# Editing a nanobody against a DUF86 domain-containing protein

The nanobody covered a mostly helical surface of its target, a DUF86 domain-containing protein, where charged side chains lay among nonpolar ones. All structures and binding changes described here were computed, not measured.

Target sequence: MTRDAAVLLDDILESIEKIEEYARGANERDFKSDGLMQDAILRRLELIGEAVKSIPEKTRSENPRVPWREIAGLRDVLIHAYFGVEPERVWKVVKRDLPALKREATRLRDSLKKR

Starting nanobody: EVQLVESGGGLVQPGGSLRLSCAASGRTFSIYAMAWYRQAPGKGRELVAGIRSSGITNYADSVKGRFTISRDNAKNTLYLQMNSLRPEDTAVYYCAAGEGIASALDGFPEEDMDYWGQGTLVTVSS

A model of the two together, with the target as the first chain:
Amino acid sequence: MTRDAAVLLDDILESIEKIEEYARGANERDFKSDGLMQDAILRRLELIGEAVKSIPEKTRSENPRVPWREIAGLRDVLIHAYFGVEPERVWKVVKRDLPALKREATRLRDSLKKR
Amino acid sequence: EVQLVESGGGLVQPGGSLRLSCAASGRTFSIYAMAWYRQAPGKGRELVAGIRSSGITNYADSVKGRFTISRDNAKNTLYLQMNSLRPEDTAVYYCAAGEGIASALDGFPEEDMDYWGQGTLVTVSS
């Protein structure tokens, strides 16, 4: 159980690191004009949301400080970003939310591996 | 593209109670956190209480046990029940909402709140 959650958290962290790599050196204008970068980042955000949904409910309930529902809701934002939400919202997730998520995912992953 | 309108402020005696409301309209499905802040005359704005879309709450130490934040998702309305009011609670109370995960972390940081109401005045005096 805890081993499975730690693996899923590693997957989340890998996707965050890939997004960081894709966005390295770019600003918001670059992102808005680069469809390949947009698609790559959106794919990684989707993988993060799916990984969070796969984490066992027991692990989620034992760690209420982690914003599980908010992270899972990233997929809903991504869907709307493709049909009715501006790229500015996706970029805000990348620049503001992913660093916060990385800190929380790292903390929990490390805690679970000590058990 | 979220609008916030506060109501329920007023004059109340020490020890009294008030209930503040904040109606949210617009694109509310993207809101991860809502919070009440307050600003007393001559002071900076400070967090009073925050609530995540998940229902998890955080309170400033000065109001813990006296104030209760809650959210009615069906009505898109945020509430602050304020009991045992003190003169030190006198302030303009602001409703705020954040549309990113960061707005829900680290005690609901003010810089991560994307939308703000105009404020409602609460005066606690004899």

Residues are numbered sequentially along each chain, not by an antibody scheme. Of the nanobody's three binding loops, CDR1 and CDR2 met the target around Glu70, while CDR3 reached from target Pro67 across to Arg96 and Asp97.

## Ser30Thr/Ile101Lys

Ser30 in CDR1 only grazed target Arg89. Ile101 in CDR3 lay against target Pro67, Glu70, Ile71, Leu74 and Asp97, with a backbone hydrogen bond to Asp97. The mutant scored far below the starting design and was dropped. It could not be placed reliably on the target, plausibly because lysine brought a charge among nonpolar side chains, though neither edit was tested alone.

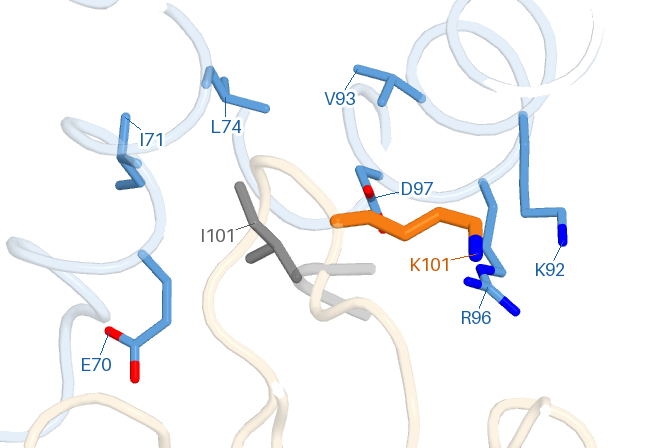
Ile101Lys laid onto the earlier pose, with the old side chain gray, the new one orange, and target residues including Ile71, Leu74 and Asp97 blue. These views use one predicted model apiece and draw its polar contacts as dashes; the text goes by what most predictions agree on, which may be fewer bonds.

## Arg52Lys/Glu99Gln

Arg52 in CDR2 touched target Glu70 and hydrogen-bonded to the backbone of Arg65, while Glu99 in CDR3 formed a salt bridge with target Arg89. The pair was predicted to be deleterious. No dependable pose emerged. Glutamine cannot form a salt bridge and lysine is shorter than arginine, so either could have contributed.

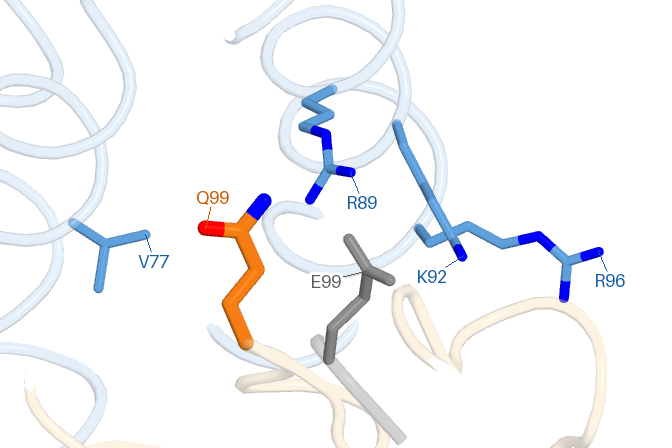
Glu99Gln near target Arg89, Lys92 and Arg96.

## Ile56Ala/Glu99Lys

This mutant trimmed Ile56 in CDR2, which rested on target Pro64, and reversed the charge of Glu99, the partner of target Arg89. Predicted affinity was much lower, and the binding geometry was uncertain. Repulsion from the target's basic residues is a reasonable explanation, although lost isoleucine packing may also have mattered.

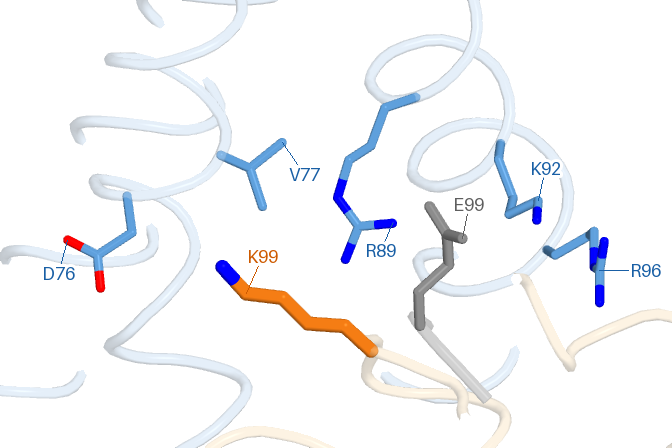
Glu99Lys with target Arg89, Lys92 and Arg96.

## Ser30Asp

Binder Ser30, at the fringe of target Arg89, became aspartate. The edit was predicted to be neutral and was not kept. Asp30 did form a salt bridge with Arg89, but such pairs often barely repay the cost of drawing their charges away from water.

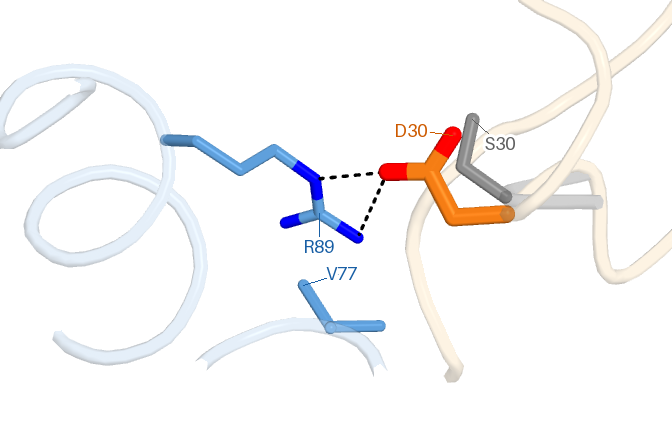
Ser30Asp beside target Val77 and Arg89.

## Ser30Tyr/Ser54Leu

The lightly engaged Ser30 changed together with Ser54 in CDR2, which touched target Arg69 and made a backbone hydrogen bond to Glu70. The mutant scored about level with the start, which remained the best design so far. Tyr30 met target Val77 and Arg89 and hydrogen-bonded to Glu86, Leu54 lay against target Arg69 and Glu70, and binder Phe29 reached Val77. Losing the backbone bond at position 54 may have offset these gains.

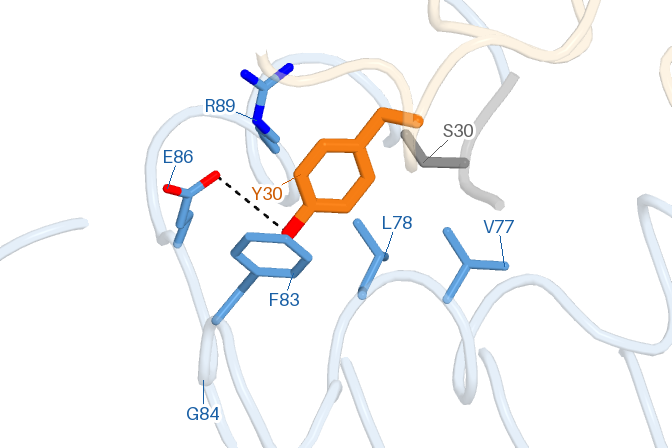
Ser30Tyr among target Val77, Glu86 and Arg89.

## Ser53Lys/Leu105Tyr

Ser53 in CDR2 hydrogen-bonded to target Glu70, and Leu105 in CDR3 nestled against target Pro67, Ala100 and Glu104. By the model, this mutant was far less likely to bind. It had no convincing pose, perhaps because one or both larger side chains did not fit.

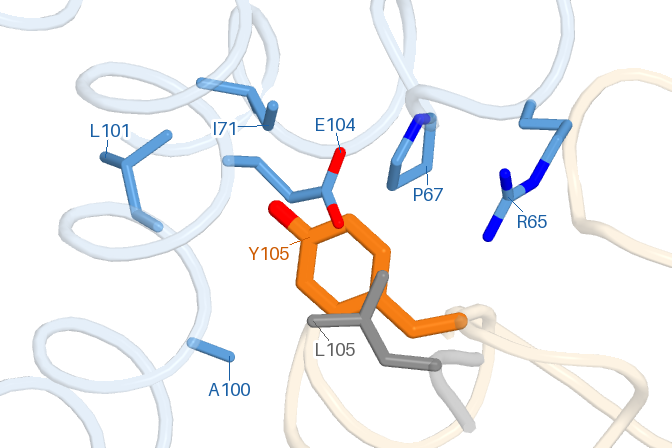
Leu105Tyr near target Pro67, Ala100 and Glu104.

## Gly100Met/Ala102Met

In CDR3, Gly100 scarcely reached target Arg96 and Asp97, while Ala102 touched Arg96 and made a backbone hydrogen bond to Asp97. The two methionines were predicted to boost binding, and this became the best design so far.

Met100 lay along target Arg96. Met102 kept the backbone bond and contacted target Pro67, Asp97, Ala100 and Leu101. These flexible, nonpolar side chains probably filled unused space, though their separate contributions are unknown. Other contacts shifted too: binder Arg27 and Phe29 reached target Phe83, and binder Leu105 traded packing on target Pro67 and Ala100 for a backbone bond to Arg65.

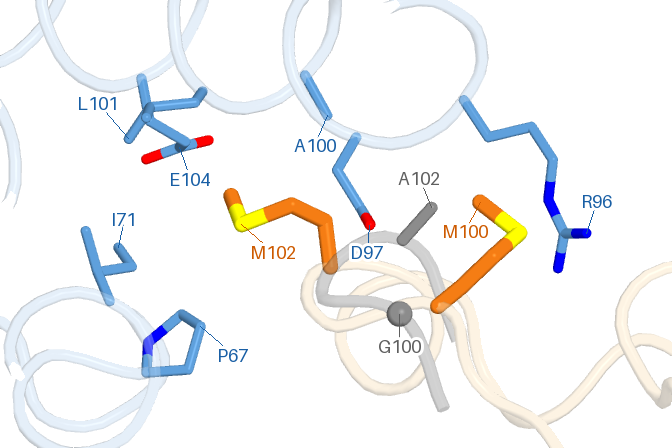
Gly100Met/Ala102Met with target Pro67, Arg96, Asp97, Ala100 and Leu101.

## Phe29Ala/Ala104Trp

Phe29 in CDR1 now leaned on target Val77, His80 and Phe83, whereas Ala104 in CDR3 just brushed target Arg65. Replacing both gave a mutant that scored below the best design so far. Trp104 touched target Pro67 and hydrogen-bonded to the Arg65 backbone, but Ala29 made no lasting contact and binder Ile101 lost target Leu74. Accommodating tryptophan may have displaced CDR3.

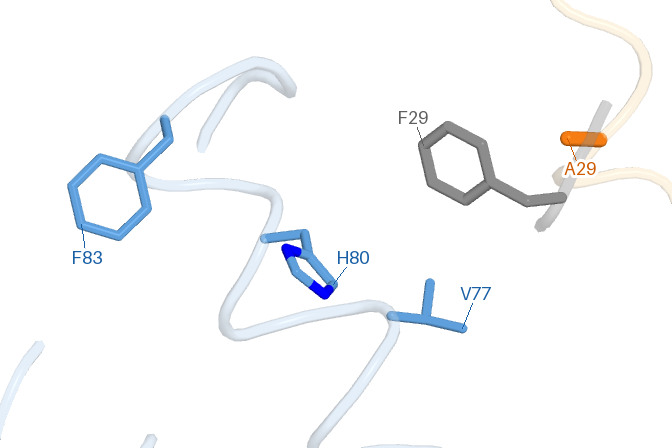
Phe29Ala beside target Val77, His80 and Phe83.

## Tyr32Arg/Ser53Arg

Both original residues engaged target Glu70, Tyr32 in CDR1 through packing and Ser53 through a hydrogen bond. Predicted affinity was lower with the arginines. Neither formed a salt bridge with Glu70: Arg53 hardly reached it, and Arg32 sat near target Arg89. Repulsion and the lost contacts were the likely costs.

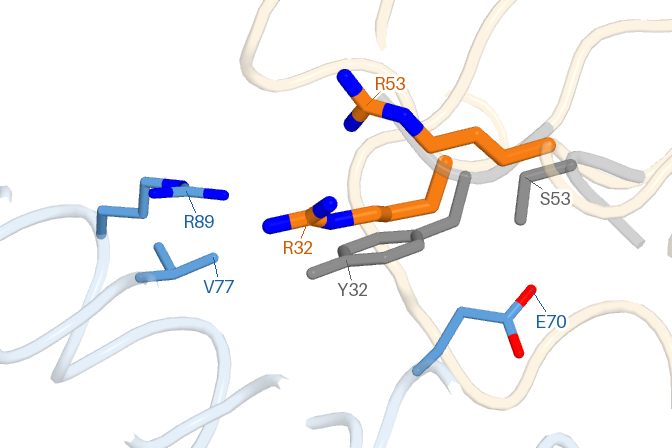
Tyr32Arg/Ser53Arg with target Glu70, Val77 and Arg89.

## Ala104Trp

Binder Ala104, in marginal contact with target Arg65, was next changed alone. The edit was predicted to diminish binding sharply, and no reliable pose was found. Tryptophan's bulk seemed poorly tolerated here, though the contacts did not explain why it fared less badly alongside Phe29Ala.

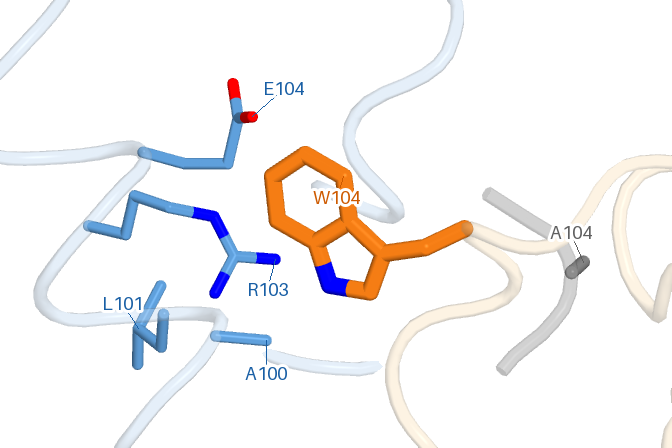
Ala104Trp laid onto the earlier pose, near target Ala100, Arg103 and Glu104.

## Phe29Ala/Arg52Met

This mutant removed the binder's Phe29 ring from target Val77, His80 and Phe83, and replaced Arg52, which hydrogen-bonded to the backbone of target Arg65. It scored above the best design so far, and both edits were carried forward.

Ala29 again had no stable contact, but Met52 settled against target Glu70. Binder Ser54 regained its packing on target Arg69 and backbone bond to Glu70, and binder Tyr32 reached target Val77. CDR1 and CDR2 may have seated better, but neither edit can take sole credit.

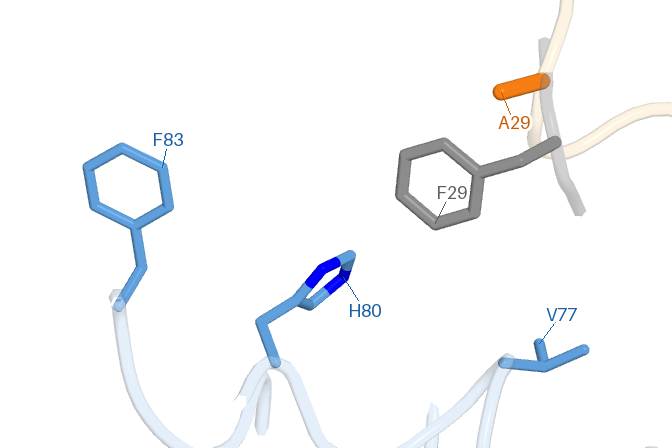
Phe29Ala with target Val77, His80 and Phe83.

## Ile101Glu/Leu105Val

In CDR3, Ile101 contacted target Glu70, Ile71, Leu74 and Asp97, and Leu105 touched target Glu104. The pair was predicted to be strongly deleterious, leaving no trustworthy pose. Glutamate probably suited neither the nonpolar nor the acidic neighbours of position 101, and the shorter valine may have added to the loss.

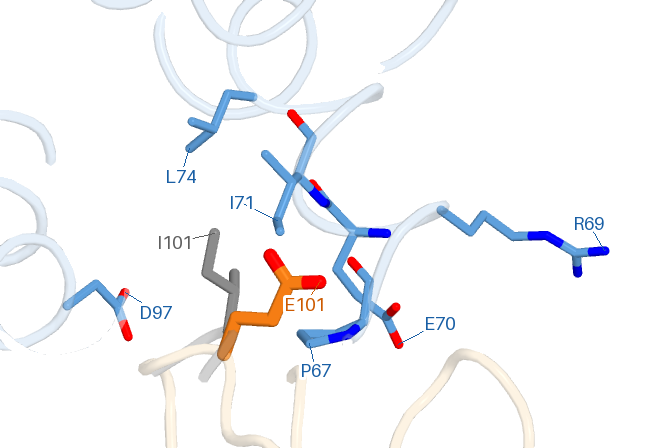
Ile101Glu laid onto the earlier pose, among target Glu70, Leu74 and Asp97.

## Ser54Met

Binder Ser54 touched target Arg69 and hydrogen-bonded to Glu70 through both backbone and side chain. With methionine, predicted affinity was higher, making this the best design so far. Met54 kept the backbone bond and lay against both target residues, so broader packing apparently outweighed the lost hydroxyl. Leucine had packed similarly without that bond, although in a different background and alongside another edit.

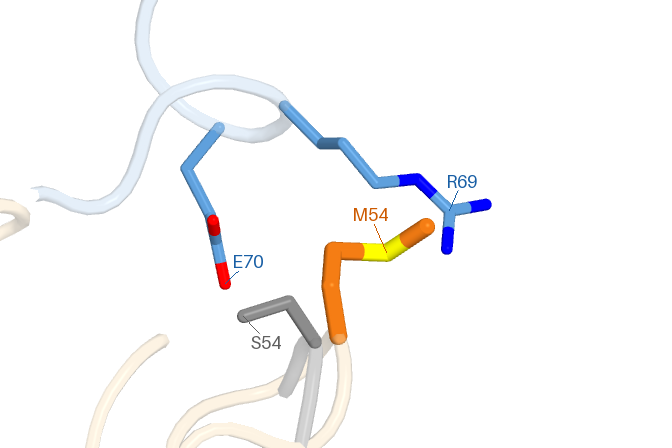
Ser54Met beside target Arg69 and Glu70.

## Ile101Leu

Binder Ile101, resting on target Glu70, Leu74 and Asp97, was swapped for its isomer. The model rated this mutant less likely to bind. The leucine held on to target Asp97 but exchanged Glu70 and Leu74 for Val77, and binder Tyr32 and Ser53 also lost Glu70. Shape therefore seemed to matter here as well as hydrophobicity.

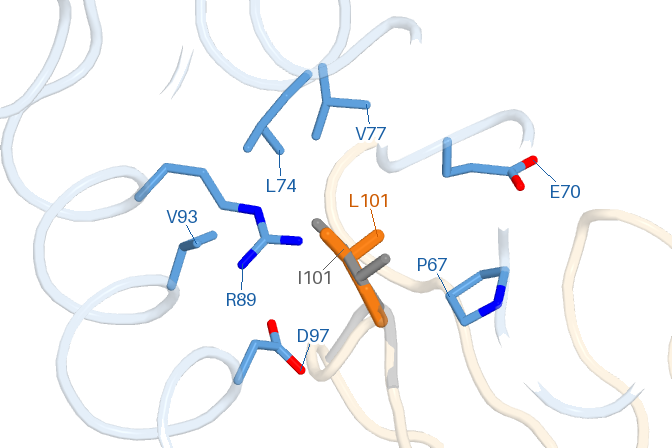
Ile101Leu among target Glu70, Leu74, Val77 and Asp97.

## Tyr32Leu/Met102Lys

Binder Tyr32 spanned target Glu70, Val77 and Arg89, while Met102 sat among target Pro67, Ile71, Asp97, Ala100 and Leu101. The mutant scored far below the best design so far and could not be positioned with confidence. Lysine in a largely nonpolar site was a likely cause, though losing the aromatic ring could also have hurt.

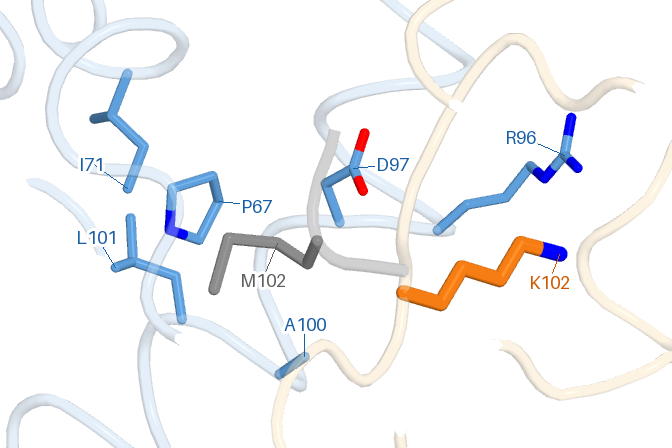
Met102Lys laid onto the earlier pose, near target Pro67, Ile71, Ala100 and Leu101.

## Phe29Ala/Arg52Met/Ser54Met/Gly100Met/Ala102Met

The best design overall carried these five retained edits. It scored far above the start, and its interface was modelled with confidence.

Final nanobody: EVQLVESGGGLVQPGGSLRLSCAASGRTASIYAMAWYRQAPGKGRELVAGIMSMGITNYADSVKGRFTISRDNAKNTLYLQMNSLRPEDTAVYYCAAGEMIMSALDGFPEEDMDYWGQGTLVTVSS

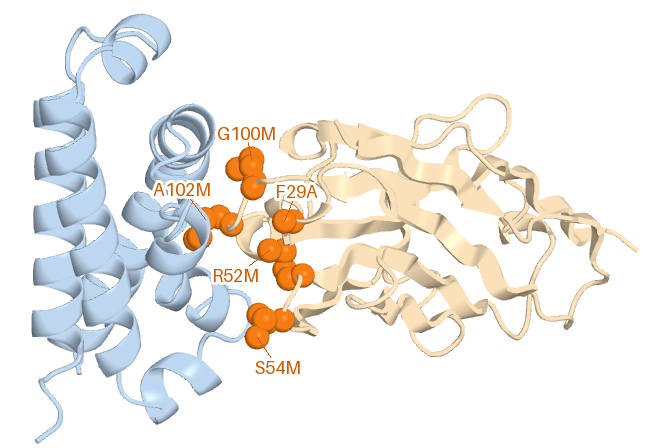
The final complex, with the target pale blue, the binder pale orange and the side chains that differ from the start as orange spheres.

## What this target wants from a binder

The predictions favored a nonpolar centre in CDR3: Met100 along target Arg96, Ile101 against target Glu70 and Leu74, and Met102 among target Pro67, Ile71, Ala100 and Leu101. Backbone hydrogen bonds to target Asp97 anchored this stretch. Around it, the binder's acidic Glu99, Asp106 and Asp114 ended up paired with target Lys92, Arg103 and Arg96, respectively, though the two aspartates were never varied.

Near target Glu70, the model preferred uncharged partners: aromatic Tyr32, small hydrogen-bonding Ser53 and flexible Met54. It disfavored leucine at binder position 101 and tryptophan at 104. On the less direct evidence of paired edits, it also disfavored charges at 101 or 102, long basic residues at 32 or 53, and loss of the acid at 99. Extra contacts from position 30 brought no predicted gain.